Binder changes against Carboxydothermus thymidine kinase

A phenylalanine sat in a loop just ahead of a short helix in the target, thymidine kinase from Carboxydothermus. Around it lay acidic helical residues, a few strands and another loop bearing aromatic side chains. The binder was a 65-residue helical minibinder. All structures and outcomes here were computed, and no affinity was measured.

Target sequence: MGRIEVITGPMFSGKSEELVRRALRLMYAKKKVIAFHHALDNRFGHKKIVSRSGFELESYPVQNFAFEVIWDLAKDYDAVLVDEAQFFSDELVDTCLNLRRRSKIVVVSGLDLDVYENPFGPMPKLLALADRVDKLKAVCFECGEEATISYRLSGEKEQIVVGDKNYIALCYRCYYAKKKEER

Starting binder sequence: NLEELMLEKQRKFETEMAYAQVGFYKKNRGLSPEEFEKKEAAFLKEMEKKTEEFEKEMEELRKQQ

Each variant was made from the best design so far, called the template, and compared with it. Changes always refer to binder residues. The first template was the starting binder, which the model could not place reliably on the target.

1. With R11→H introduced, the predicted affinity of the binder for the target fell. The change replaced a long, positively charged side chain in the first helix with a shorter, mostly neutral ring. Neither design had a dependable placement, so contacts could not explain the loss. R11 was kept.

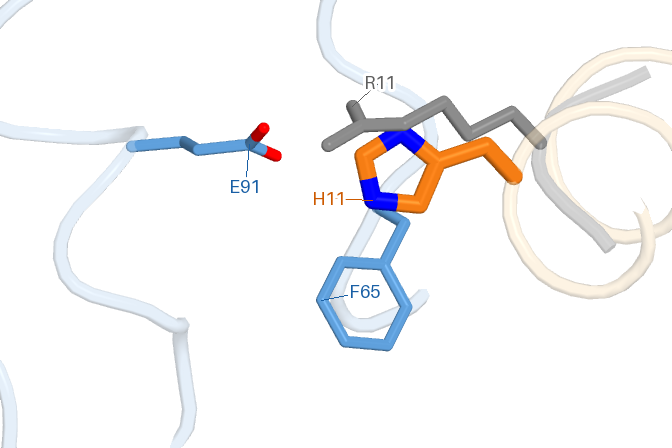
R11→H near target F65 and E91, with the old side chain in gray, the new one in orange and target residues in blue. Throughout, dashed lines are the polar contacts of just the one model drawn; some don't hold up in repeat predictions, and the text doesn't count them.

2. With Y25→R and R29→Q, predicted binding came out about equal to that of the template. The pair moved a positive charge from the loop after the first helix into the helix itself and removed an aromatic ring. The binding position remained uncertain, which left little to interpret. Neither change was carried forward.

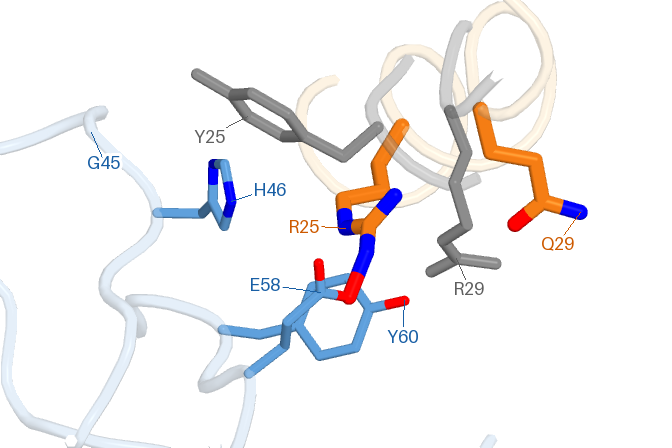
Y25→R and R29→Q, shown with target G45, H46, E58 and Y60.

3. The T15→N variant, set against the template, was predicted to be a stronger binder. The first helix now had a well-defined place on the target. N15 hydrogen-bonded to the backbone of target F65, E68 and V69 and lay against A66 and E68, where the loop turned into a helix. An asparagine amide can both donate and accept hydrogen bonds, and it probably suited this exposed backbone better than the short, branched threonine. This variant became the template.

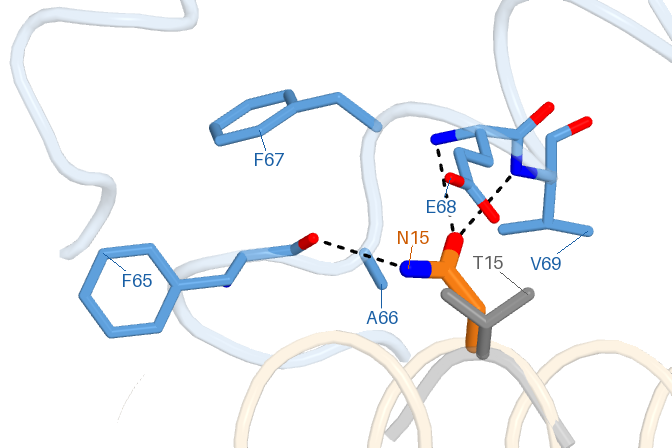
T15→N beside target F65, A66, F67, E68 and V69.

4. With R11→M and Y25→V introduced, predicted affinity fell sharply. In the template, binder R11 had rested against target F65 and formed a salt bridge with E91, while binder Y25 had leaned on target H46. The variant could no longer be placed with confidence. Methionine lacked the charge for the salt bridge and valine lacked the reach of tyrosine, but the loss could not be divided between them. Both changes were discarded.

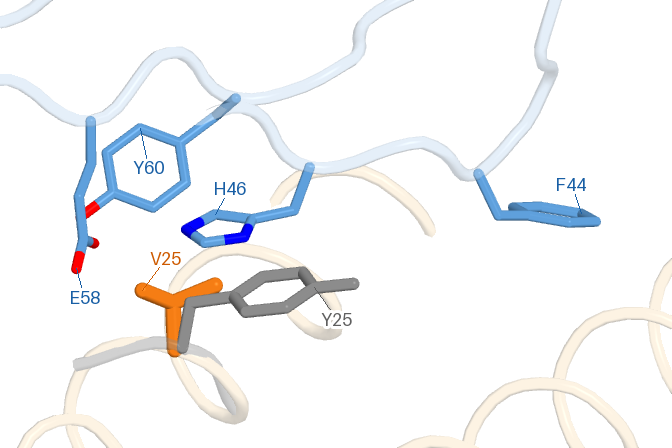
Y25→V with target F44, H46, E58 and Y60, the variant laid onto the earlier design's pose.

5. With N15→S, modelled binding came out weaker than for the template. The hydrogen bonds from N15 to the backbone of target F65, E68 and V69 gave way to an unresolved binding position. Serine, like the original threonine, offered only a hydroxyl close to the helix, which was probably too short and too limited to stand in for the amide. N15 stayed.

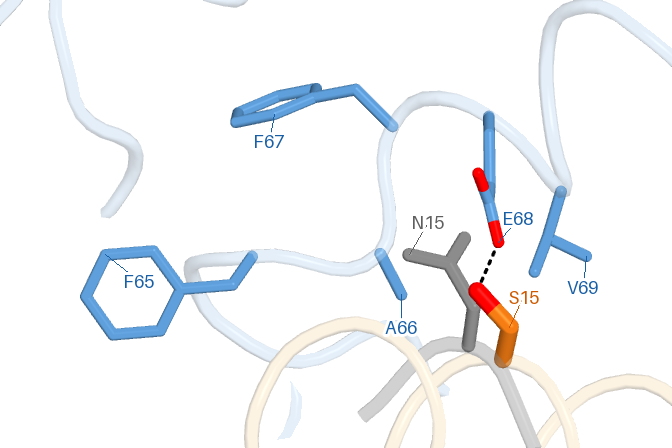
N15→S alongside the target segment from F65 to V69.

6. The variant with L7→F and R11→H was a weaker binder than the template in the prediction. Both first-helix positions still touched target F65, but H11 did not reproduce the salt bridge from R11 to target E91. That loss was a plausible cause, and R11→H alone had also scored as unfavorable in variant 1. The effect of the larger ring at position 7 was not isolated. The template was unchanged.

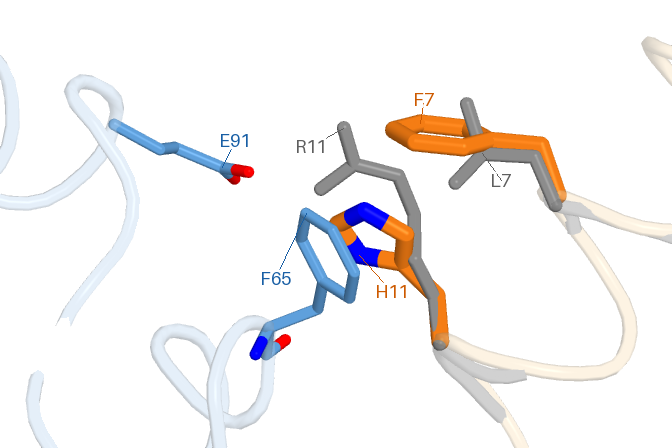
L7→F and R11→H next to target F65 and E91.

7. With Q10→N introduced, computed affinity fell. Binder Q10, in the first helix, had lain against target F65, whereas N10 made no consistent contact with the target. The amide was retained and only a methylene was removed, which suggested that this position needed length to reach the ring. Q10 was kept.

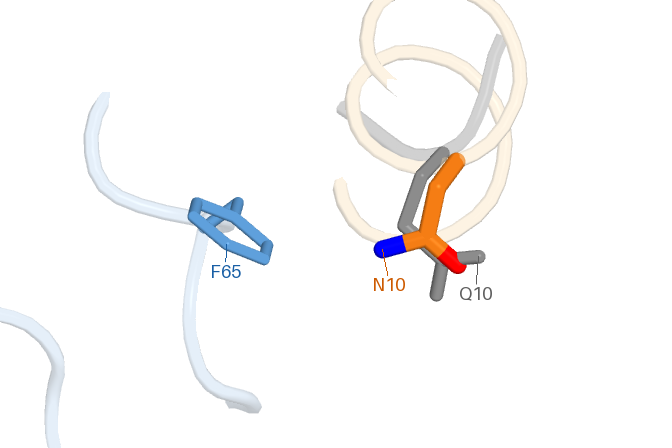
Q10→N and the neighboring target residue F65.

8. With Y25→R alone, predicted binding came out about level with the template. Y25 had touched target H46. R25 kept that contact, added one with Y60 and hydrogen-bonded to the backbone of F44. Elsewhere, binder Q21 also bonded to the F44 backbone and binder E55 formed a salt bridge with target R43, while binder Y19 lost its packing against target D72. Arginine's length and flat polar tip apparently let it substitute for tyrosine, but the new contacts brought no net gain, and Y25 remained.

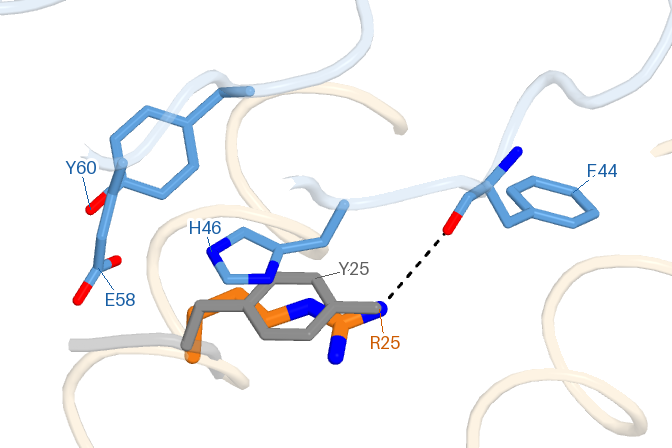
Y25→R among target F44, H46, E58 and Y60.

9. The Y19→S variant, set against the template, was predicted to be a much weaker binder. From the middle of the first helix, Y19 had covered target V69 and D72 and hydrogen-bonded to D72. With serine, the model lost any firm placement of the binder. A hydroxyl alone was evidently insufficient, probably because the ring both supplied packing surface and carried that hydroxyl out to the aspartate. Y19 was retained.

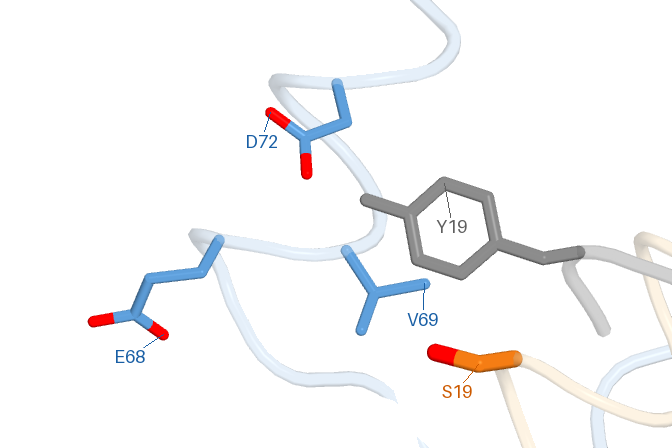
Y19→S facing target E68, V69 and D72.

10. With K26→M introduced, predicted affinity rose. K26, near the end of the first helix, had hydrogen-bonded to target Y77. M26 gave up that bond and only grazed target I34, Y60 and Y77, and binder E55 gained a salt bridge with target R43. An uncharged side chain may have suited this largely nonpolar strand surface better than lysine, although such light contacts explained the gain only in part. M26 was carried forward.

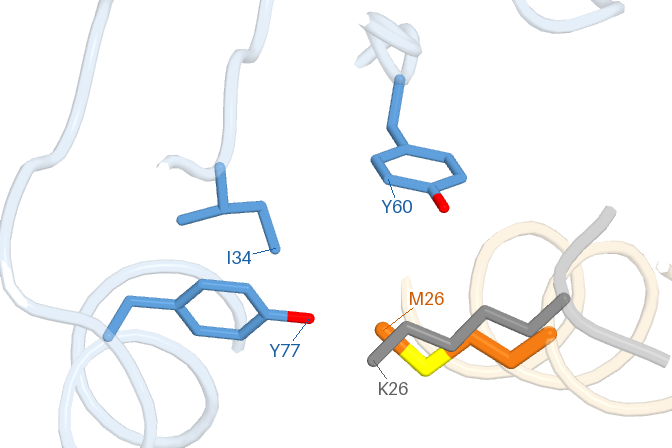
K26→M near target I34, Y60 and Y77.

11. With E14→D and Q21→A, computed binding came out stronger than for the template. Both changes shortened side chains in the first helix. Like E14, D14 touched target Q63 and F65 and bonded to the F65 backbone, but it lost the backbone bond to N64 and added contact with A66. Q21 had touched target F44 and bonded to the G45 backbone, whereas A21 rested on P61.

Elsewhere, binder A18 met target V62, and binder Y25 gained hydrogen bonds to the backbone of target F44 and H46. The packing of binder Y19 against target D72 and the bridge from binder E55 to target R43 were lost. The shorter side chains may have let the helix settle closer, though neither change could be credited separately. Both entered the template.

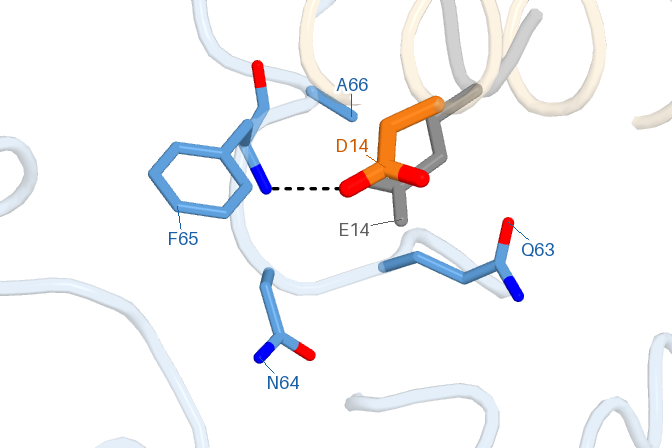
E14→D beside target Q63, N64, F65 and A66.

12. The A18→G variant was a stronger predicted binder than the template. A18 had pressed against target V62 and V69. G18 only brushed those residues and P61, while binder Y19 recovered its packing against target D72. Glycine usually costs a helix some stability, so the gain suggested a tight spot where even a methyl group held the helix away from the target. G18 was adopted.

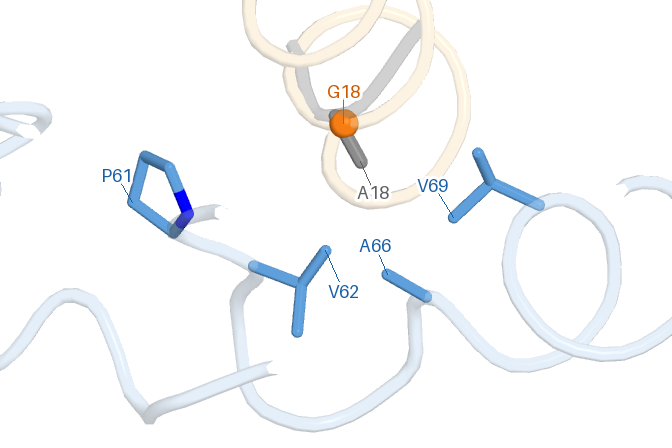
A18→G opposite target P61, V62, A66 and V69.

13. With F13→I introduced, predicted affinity held steady. F13, in the first helix, had made only glancing contact with target Q63, and I13 had no persistent partner. The position seemed to lie at the margin of the interface, where the ring contributed little. The template kept F13.

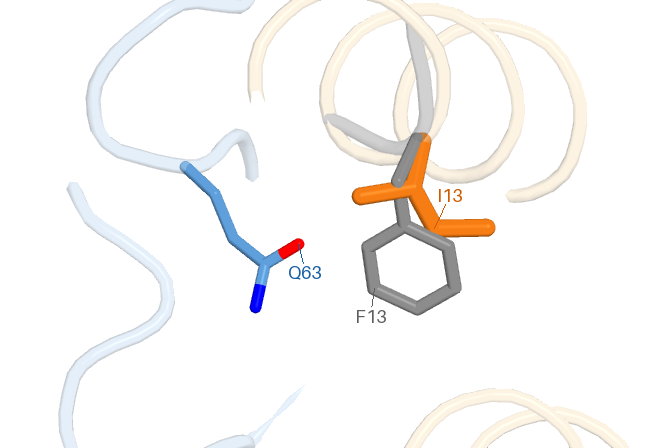
F13→I with target Q63.

14. With F13→V and Y19→M, modelled binding came out weaker than for the template. V13 lost the faint contact with target Q63. M19 still touched target V69, but lost tyrosine's packing against D72 and its hydrogen bonds to D72 and the E68 backbone. Binder A21 gained contact with target F44. Since position 13 had tolerated isoleucine and position 19 had not tolerated serine, Y19→M was the likelier cause, though it was not tested alone. Neither change was kept.

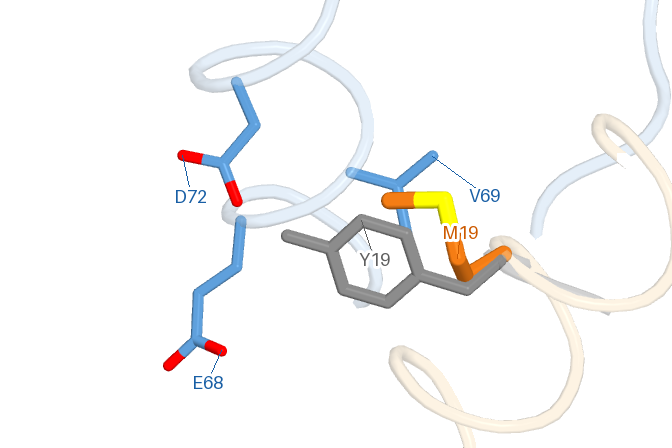
Y19→M against target E68, V69 and D72.

15. The R29→Q variant, set against the template, was predicted to be an equivalent binder. From the loop after the first helix, R29 had formed a salt bridge with target E58 and a hydrogen bond with Y60. Q29 made a neutral hydrogen bond to E58 instead, and binder D14 gained a bond to the backbone of target N64. A polar contact without the charge appeared to be enough here. R29 stayed in the template.

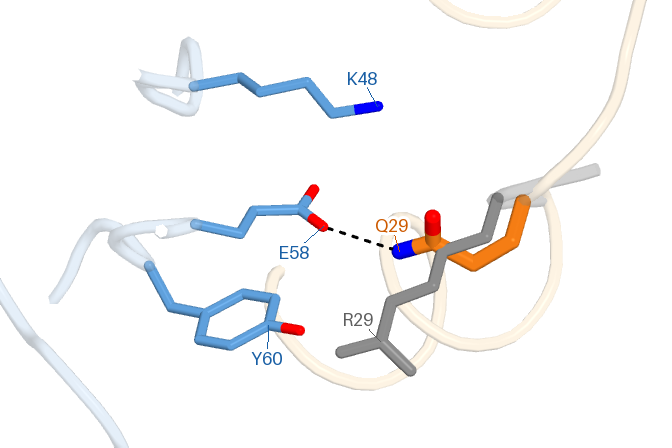
R29→Q near target K48, E58 and Y60.

16. With N15→Q introduced, predicted affinity fell steeply. In this template, N15 had hydrogen-bonded to the backbone of target F65, F67, E68 and V69 and touched A66 and E68. Q15 retained only the contact with E68. The extra methylene probably pushed the amide out of register with the backbone. Together with threonine and serine, this pointed to a need for an amide at just the length of asparagine, which was kept.

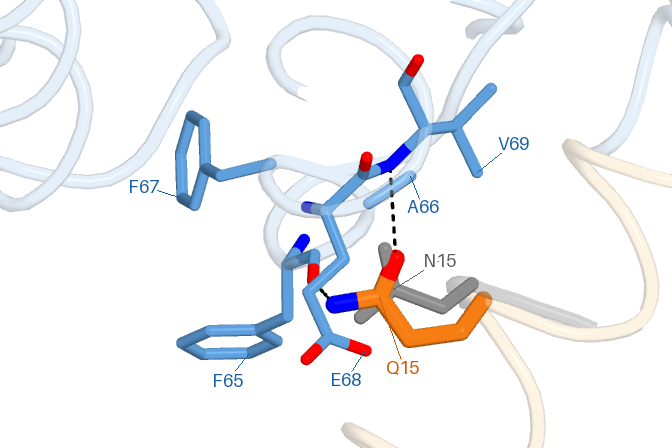
N15→Q at target F65, A66, F67, E68 and V69.

17. With Y25→N and E40→K, computed binding came out far weaker than for the template. Y25 had bonded to the backbone of target F44 and H46 and nestled among G45, H46, Y60 and P61. N25 hydrogen-bonded to H46 and touched H46 and Y60, but lost the rest. In the second helix, E40 had skimmed target G45 and H46, and K40 skimmed only G45. Binder A21 gained contact with target F44, while binder R29 lost its salt bridge to target E58. Shortening position 25 seemed the likelier cause, since the long arginine had been tolerated there, but the charge reversal could not be excluded. Both changes were dropped.

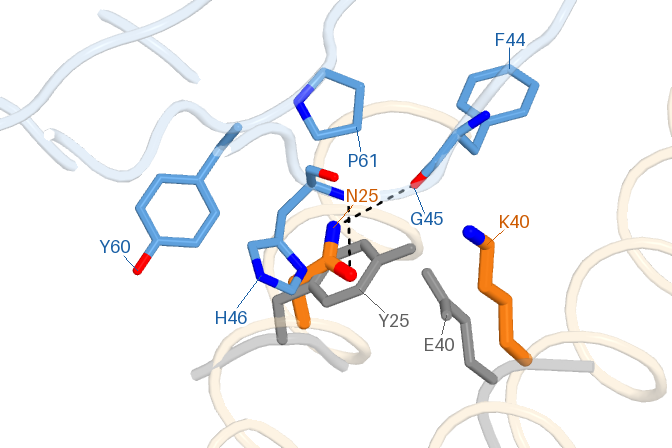
Y25→N and E40→K, shown with target F44, G45, H46, Y60 and P61.

The best design overall was variant 12, which carried E14→D, T15→N, A18→G, Q21→A and K26→M. It was predicted to bind far better than the starting binder, and its interface was modelled with confidence.

Final binder sequence: NLEELMLEKQRKFDNEMGYAAVGFYMKNRGLSPEEFEKKEAAFLKEMEKKTEEFEKEMEELRKQQ

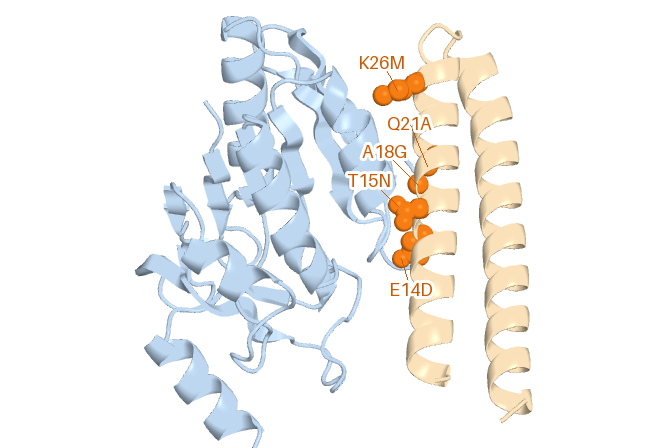
The final complex, with the target in pale blue, the binder in pale orange and the side chains that differ from the start as orange spheres.

The predictions favored a binder whose first helix carried most of the interface. The clearest preferences were asparagine at position 15, bonding to the target backbone between F65 and V69, and tyrosine at 19, reaching target V69 and D72. Binder L7, Q10, R11 and D14 gathered around target F65, with length favored at 10 and an arginine at 11 that could pair with target E91. Where the helix passed target P61, V62 and V69, the predictions favored glycine at 18, and alanine at 21 when combined with aspartate at 14.

Farther along, they favored a long side chain with a polar tip at 25, tyrosine or arginine, between the target's F44–H46 loop and Y60, and methionine over lysine at 26. Binder M17 and the second helix, through F36, L44, M47 and T51, added contacts with target N42, F44 and H46, but these positions were never varied. Positions 13 and 29 tolerated isoleucine and glutamine, respectively. On this evidence, the things to avoid were a side chain other than asparagine at 15, a shorter one at 10 or 19, loss of the charge at 11, bulk at 18 and, less certainly, a short side chain at 25.